Mutating an antibody Fv against a Streptomyces carrier domain-containing protein

Target, the carrier domain-containing protein: MGTTAISEIWQEVLGVPVEDDDDFFALGGQSLAAMEVVAAVRRRLGITVRVRVLLEHPVLADFAGQLARSGERSPDRA

Starting Fv, numbered sequentially along each chain: VH: QVQLVQSGAEVRKPGASVKVSCKASGDTFEDNLMSWVRQAPGQGLEWMGGIISALGETNYAQAFQGRVTITANESTSTAYMELSSLRSEDTAIYYCAREGGPGSGFAYWGAGTLVTVSS VL: DIQMTQSPSTLSASIGDRVTITCRASEGIRHYLAWYQQKPGKAPKLLIYKASNLGSGAPSRFSGSGSGTDFTLTISSLQPDDFATYYCQQLKKYPLTFGGGTKLEIK

Folding the sequences together gives this model.
């Protein structure tokens, strides 16, 4: 998965331009914004991801990598 | 949908503490902000603080800093608000509340817990 | 902290009137603004979220507008069920502050 769709989500939530090597929290992100990103990822990309993943991987390219792995392993698998 | 069930009314003397519980139905309790809002008789709504338990994050309004402690038990999907050093001015209804979606306002409210502080 | 200034504090109106309530934030909050209706003895009910979206179960005569610092709740034609107290709240950043409320009374 490329970073374009995720970059658009971050830009919409944070209200600032976003590059692949940007850190979510360095751009002014915080937990409220992080929850909004996760909800938008679910709504627009069909990927369920825990908000903790964004905290653990706050650089856009790294976060996008985590989403690609989550899409390969469905979160609904029991 | 989400339902929030609060513990019952409490009566306390000045100087005591009170702990109110709020049990949520739902499978992602820990990933959501649970807030506490109080309303004194005839007064407006006052956000006290909230917890996102998955992040170990609590935030408190300045007026309650040092007197309020908000905690959560993820295994029971229950949030708690403890207010210490009670004064008569703390007589109020205490609500737990939760967003319907991030940034989307509090769509879910408990019925409220009356806390009465009287000597 | 972001201060939310709500006006008027009390409003008298008749059934059928168009009613406008305003809320001003002390700094920009983009669209992170909610409106609530509260009746005596009840928890608040979400009416409007993200400034202009109608909440579940809110009648279509309610609408919200504004962004940035200035926001408006409008009731297009006042009904008997609408006599209540209304609150705005910002959800941009902690603490998630409320406005002081507007009590809407029958004239």

All structures and changes in binding here are computed, not measured.

Round 1. The starting Fv, our baseline, receives VH Gly56Asp and VL Tyr94Phe. Gly56 has no steady partner; Tyr94 lies against target Leu32 and hydrogen-bonds to Ser31. The pair is predicted to make the Fv a more potent binder, and this becomes the baseline. Phe94 keeps only the Leu32 contact and Asp56 finds no partner, so the hydroxyl seems dispensable, though the gain is unexplained.

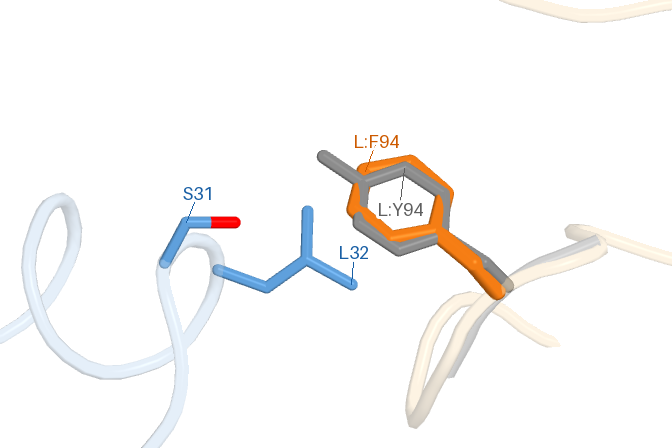
VL Tyr94Phe beside target Ser31 and Leu32, with the old side chain gray, the new one orange and target residues blue. Only one of the repeated predictions is pictured each time, with dashes for its possible hydrogen bonds; the description keeps to bonds found in a majority of the models.

Round 2. VH Leu55Ile and Glu57Asp accompany VL His31Tyr and Lys92Asn. VH Leu55 rests on target Val51, Arg52 and Leu55, Glu57 bonds to target Ser31, His31 is free, and Lys92 makes a backbone hydrogen bond with target Gln30. The modelled variant engages the target less strongly and is dropped. Both VH replacements keep their partners, but the Gln30 bond goes, as does VL Arg30's bond to target Glu12. Those losses may outweigh a salt bridge gained between VH Glu30 and target Arg50.

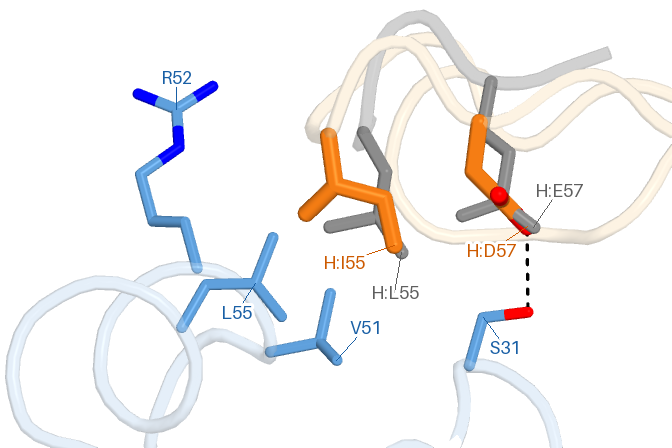
VH Leu55Ile and Glu57Asp with target Ser31, Val51, Arg52 and Leu55.

Round 3. VH Glu30Lys reverses a charge in CDR-H1 that only grazes target Arg50. This variant is predicted to be much the weaker binder, and the baseline stands. No reliable pose emerges; plausibly, lysine repels the arginine that glutamate attracted.

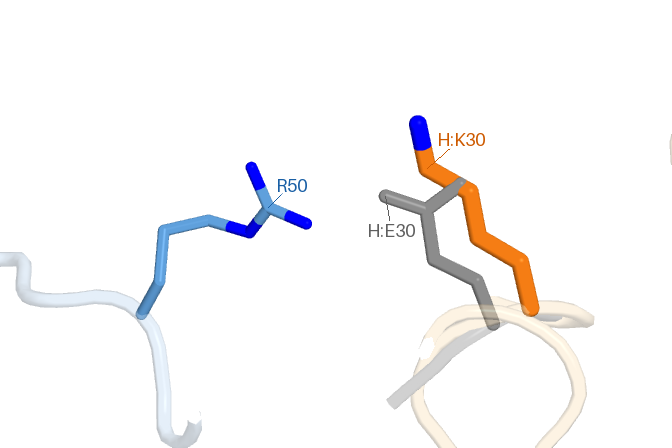
VH Glu30Lys near target Arg50.

Round 4. VH Asp31Asn, Leu33Asn and Pro102Ala join VL Phe94Leu. Asp31 and Leu33 skim the target around Met35, Pro102 sits against its helical Met35, Glu36 and Ala39, and Phe94 covers its Leu32. With these, the Fv is expected to grip far worse, so none is kept. It cannot be placed with confidence. Lost nonpolar surface and lost charge are both possible causes.

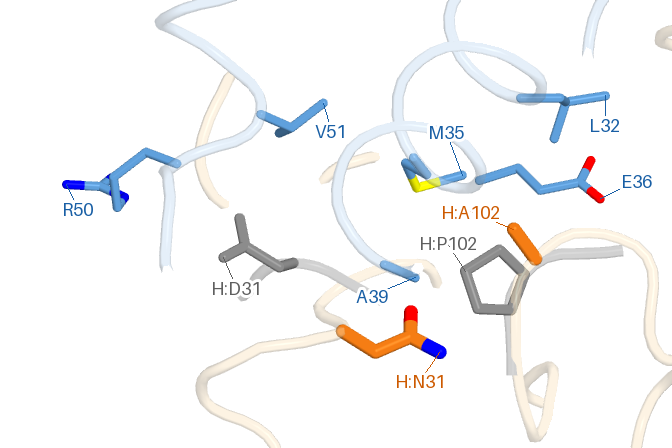
VH Pro102Ala and Asp31Asn with target Met35, Glu36, Ala39 and Arg50.

Round 5. VH Leu55Pro alters the residue covering target Val51, Arg52 and Leu55, and VL Tyr32Gln a ring that leans on and hydrogen-bonds to target Glu36. The computed verdict is a severely impaired binder, which is discarded. The pose shifts: Pro55 reaches only target Leu55, and Gln32 keeps the bond without the packing. VL Lys50's salt bridge to target Glu36 and the bonds to Ser31 and Gln30 also go, suggesting that one or both larger side chains help seat the Fv.

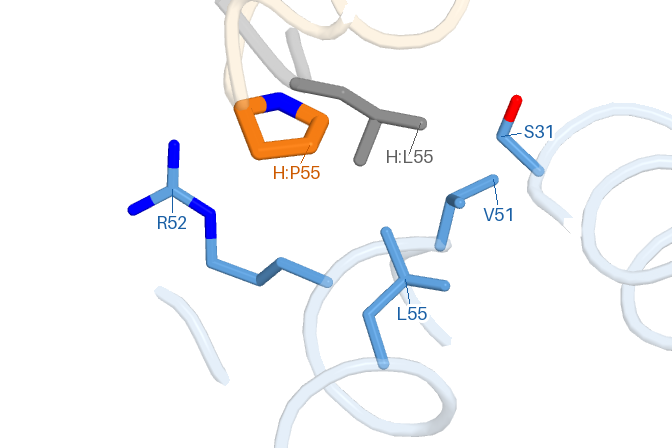
VH Leu55Pro with target Val51, Arg52 and Leu55.

Round 6. VH Ala54Gly and Leu55Ile come with VL Lys92Arg and Lys93Ser. Ala54 and Lys92 make backbone bonds with target Arg52 and Gln30 respectively, VH Leu55 covers the target's Val51 patch, and Lys93 brushes its Leu32. With all four, the Fv should outbind the baseline in the model, and it takes over that role. Those contacts persist, and VH Asp31 gains a hydrogen bond to the target Val51 backbone. Glycine may allow a closer fit, but no mutation is isolated.

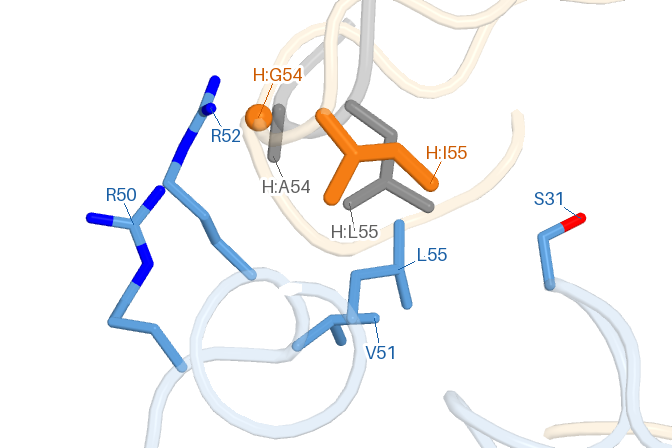
VH Leu55Ile and Ala54Gly with target Arg50, Val51, Arg52 and Leu55.

Round 7. VL Arg30Tyr and Tyr32Lys change CDR-L1, where Arg30 bonds to the backbone of target Glu12 and Val13, and Tyr32 holds target Glu36. The pair is predicted to render the Fv less potent and is set aside. In a different pose, Tyr30 meets target Gly28, while Lys32 forms no salt bridge with Glu36. Losing the loop's anchors probably lets it wander.

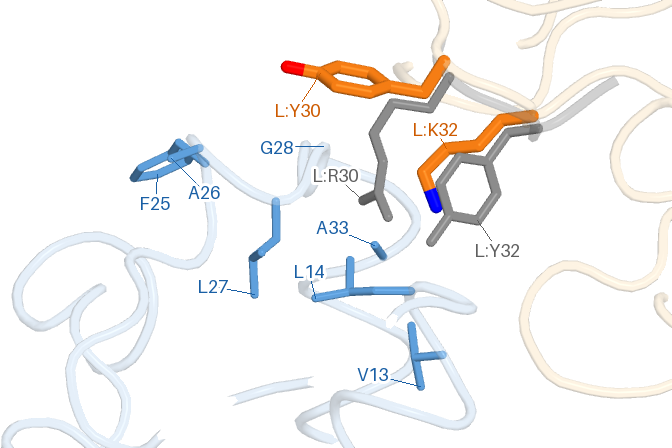
VL Arg30Tyr and Tyr32Lys with target Val13, Leu14 and Gly28.

Round 8. VH Leu33Arg and Gly54Val are combined with VL Arg30Asn and Ser93Asp. Leu33 and Ser93 graze target Leu32, Gly54 bonds to target Arg52, and Arg30 to the target backbone. The variant engages far less strongly in the prediction and is dropped. The pose slides, and Asn30 has no partner. Val54 loses the bond and takes over target Val51 and Arg52 from VH Ile55, which suggests crowding.

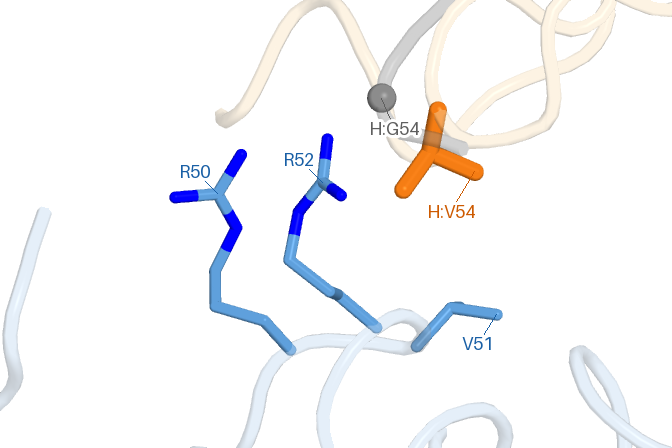
VH Gly54Val with target Arg50, Val51 and Arg52.

Round 9. Next come VH Leu33Ile and Ile55Val with VL Arg30Gln and Leu96Val. Both leucines skim target Leu32, Ile55 fills the target's Val51 patch, and Arg30 holds its Glu12 and Val13. The result is modelled as a much weaker binder, leaving the baseline unchanged. In a shifted pose, Val55 retains only target Arg52 and Gln30 only target Glu12, while VH Gly54 and VL Tyr32 lose their hydrogen bonds. The shorter side chains probably lack reach.

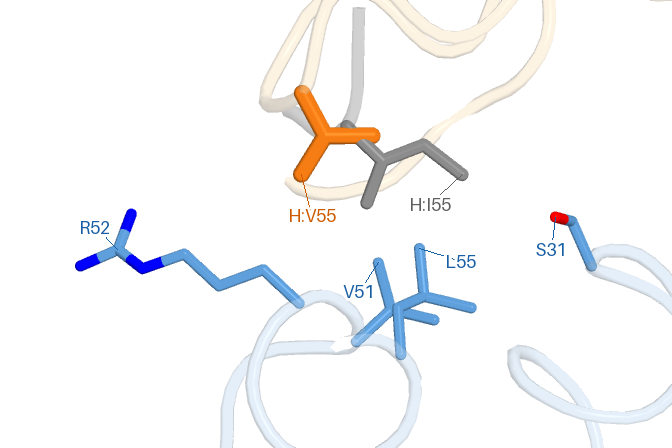
VH Ile55Val with target Val51, Arg52 and Leu55.

Round 10. VH Asp31Ser and Gly54Arg join VL Arg30Val and Phe94Tyr. Asp31 now forms a salt bridge with target Arg50 besides its Val51 bond; Gly54, Arg30 and Phe94 hold target Arg52, Glu12/Val13 and Leu32 respectively. The predicted grip is far worse, and the set is discarded. No dependable pose results. Removing an acid and adding arginine near the target's arginines looks unfavorable, and valine cannot replace Arg30's hydrogen bonds.

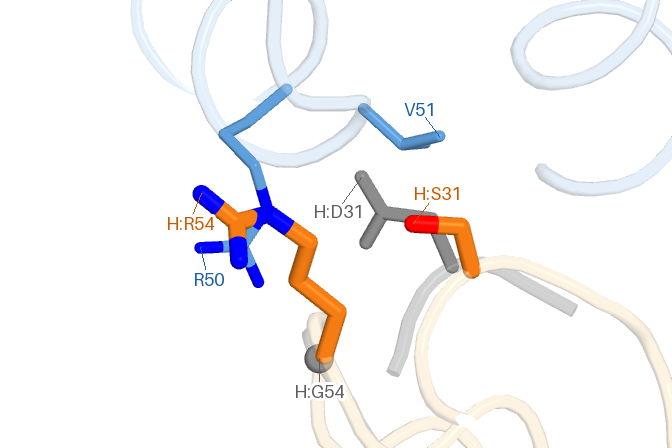
VH Asp31Ser and Gly54Arg near target Arg50 and Val51.

Round 11. VH Asp31Glu lengthens the acid at target Arg50, and VH Ile55Ala trims the side chain over target Val51, Arg52 and Leu55. The computed verdict is greatly impaired binding, so the baseline stays. The Fv docks differently, with Glu31 bridging to target Arg43 and Arg44, and Ala55 against target Met35 and Val38. The new salt bridges apparently cannot make up for the original fit.

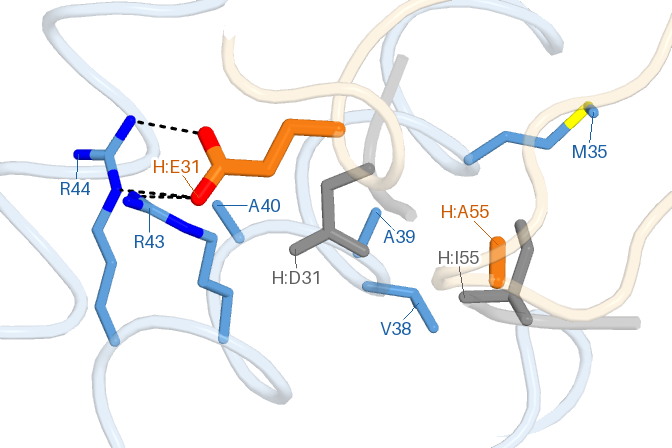
VH Asp31Glu and Ile55Ala with target Met35, Val38, Arg43 and Arg44.

Round 12. VH Gly101Ser changes a CDR-H3 residue with no steady target contact. With serine included, the Fv is expected to outbind the baseline, and the mutation is carried forward. Ser101 has no partner either, so contacts do not explain this; it may steady the loop beside VH Pro102.

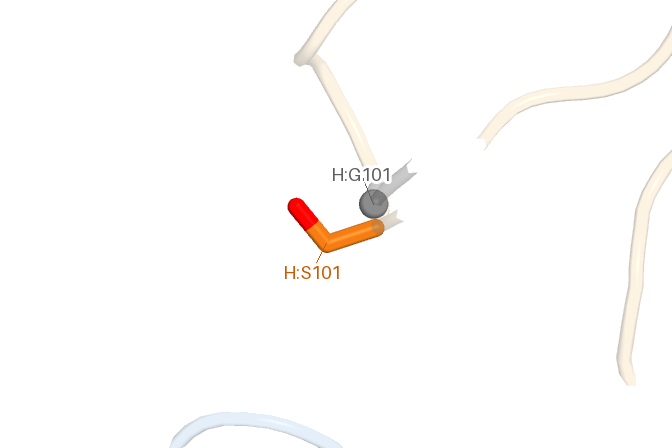
VH Gly101Ser, with no target residue near enough to draw.

Round 13. VH Gly103Lys adds a side chain where glycine just brushes target Glu36, and VL Arg30Lys swaps the donor to the target's Glu12 and Val13 backbone. Together they are predicted to make the Fv far less potent, and neither is kept. In a different pose, Lys103 pairs with target Glu36 and bonds to Val13, while Lys30 merely grazes target Leu14. Added bulk or the loss of arginine's branched donor group could be responsible.

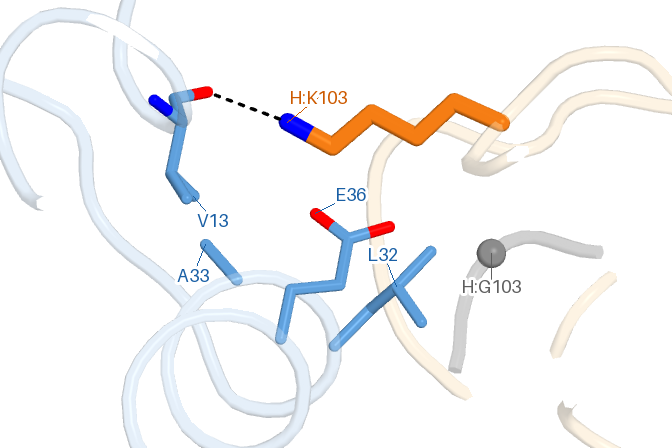
VH Gly103Lys with target Val13, Leu32 and Glu36.

Round 14. VH Asp56Gly and Ser101Gly restore glycine at two positions lacking steady target contacts. The modelled variant engages less strongly, so both baseline residues remain. The glycines touch nothing steadily either. Undoing round 12 could account for the loss, leaving Asp56's contribution uncertain.

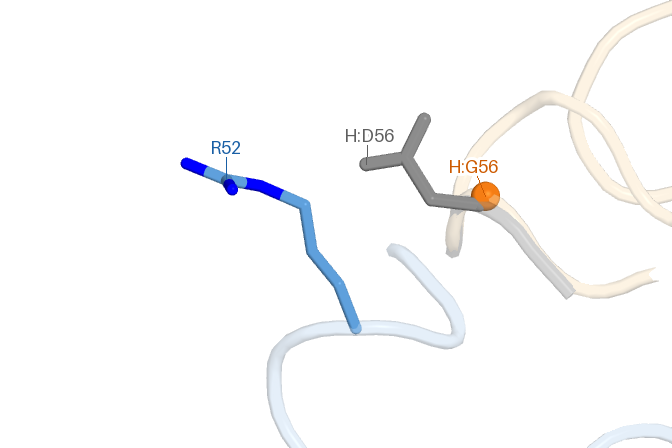
VH Asp56Gly near target Arg52.

Round 15. VL Arg92Lys changes the CDR-L3 residue that makes a backbone bond with target Gln30. The variant is predicted to be neither stronger nor weaker, and arginine stays. Lys92 only skims target Gln30 and Leu32, so that bond seems to contribute little.

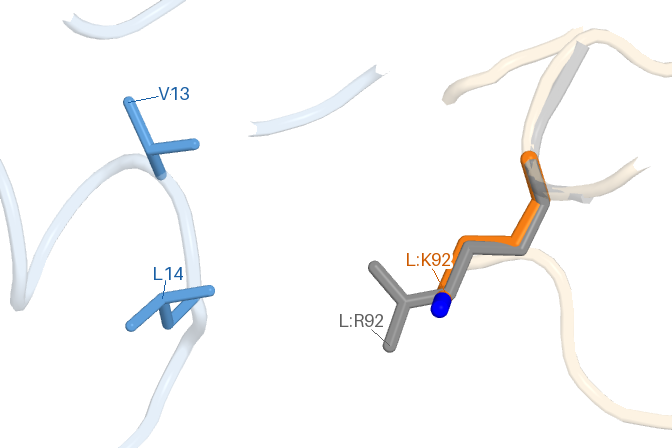
VL Arg92Lys with target Val13 and Leu14.

Round 16. VH Asp31Glu returns with VH Asp56Tyr. Asp31 holds target Arg50 and Val51, while Asp56 has no steady partner. The Fv is expected to grip far worse, and both are dropped. It again docks differently, with Glu31 bridging to target Arg44 and Tyr56 free. The echo of round 11 suggests that glutamate is too long for the original site.

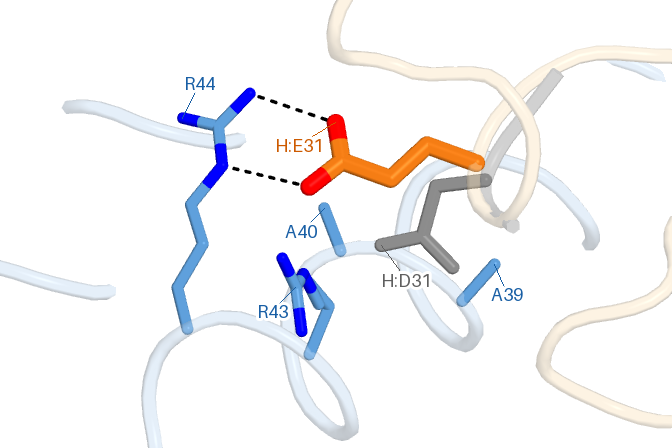
VH Asp31Glu with target Ala40, Arg43 and Arg44.

Round 17. VH Asp31Ile makes the partner of target Arg50 nonpolar, and VL Phe94Asp puts a charge in place of the ring on target Leu32. The computed verdict is a heavily impaired binder, which is set aside. No trustworthy pose appears, probably because each replacement mismatches the chemistry it faces.

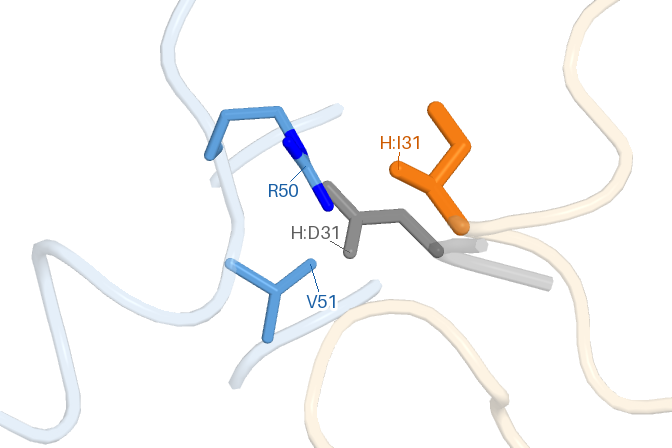
VH Asp31Ile near target Arg50 and Val51.

Round 18. VH receives Asp31Asn, Asp56Asn, Glu57Asp and Glu99Gln. Asp31 holds target Arg50 and Val51, Asp56 is free, Glu57 bonds to target Ser31, and Glu99 brushes target Met35. With these, the Fv is predicted to fall far short of the baseline, which stands. The pose shifts, Asn31 only grazes target Gln30, Asp57 has no partner, and VH Ile55 leaves target Val51. The lost negative charge, particularly opposite Arg50, is a likely cause.

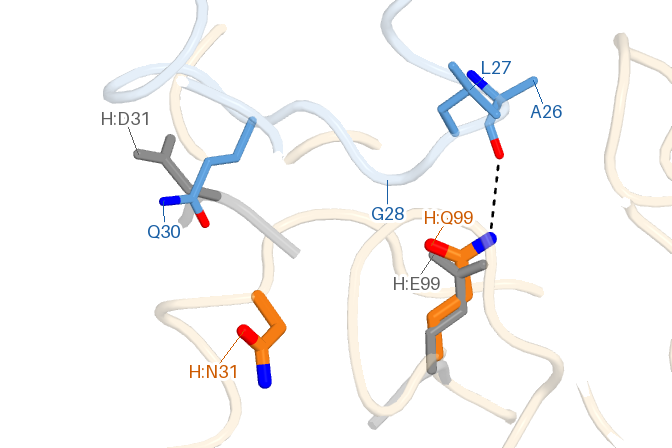
VH Asp31Asn and Glu99Gln with target Ala26, Gly28 and Gln30.

The best design is that of round 12, predicted to bind far better than the start, with a confidently modelled interface. It carries VH Ala54Gly, Leu55Ile, Gly56Asp and Gly101Ser, and VL Lys92Arg, Lys93Ser and Tyr94Phe.

Final Fv: VH: QVQLVQSGAEVRKPGASVKVSCKASGDTFEDNLMSWVRQAPGQGLEWMGGIISGIDETNYAQAFQGRVTITANESTSTAYMELSSLRSEDTAIYYCAREGSPGSGFAYWGAGTLVTVSS VL: DIQMTQSPSTLSASIGDRVTITCRASEGIRHYLAWYQQKPGKAPKLLIYKASNLGSGAPSRFSGSGSGTDFTLTISSLQPDDFATYYCQQLRSFPLTFGGGTKLEIK

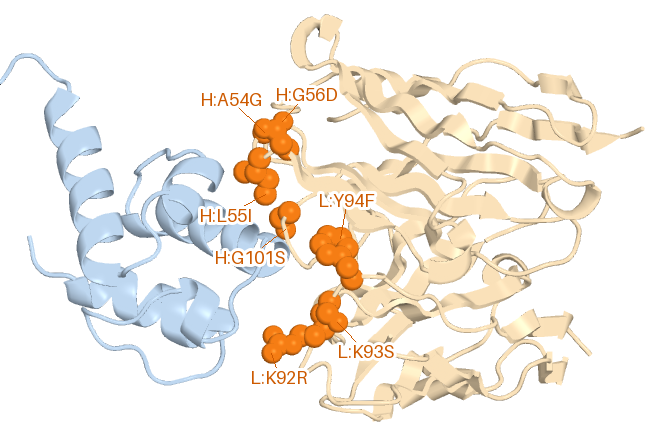
The final complex, target pale blue and Fv pale orange, with side chains that differ from the start as orange spheres.

The predictions favor acids facing target Arg50: aspartate at VH 31, with glutamate at VH 30. They favor a small residue at VH 54, isoleucine or leucine at VH 55 over target Val51, Arg52 and Leu55, and serine at VH 101. Along the target helix, the preferred design sets VH Glu57 at Ser31, VL Phe94 on Leu32, VH Ile52 and Pro102 on Met35, and VL Tyr32 and Lys50 at Glu36. VL Arg30 holds the target backbone at Glu12 and Val13, while VL 92 accepts arginine or lysine.

The predictions argue against positive charge near target Arg50, bulk at VH 54 or 103, a smaller VH 55, and replacing VH Asp31 or VL Arg30, although only VH Glu30Lys was tested alone among these. New salt bridges that come with a different pose bring no predicted benefit here.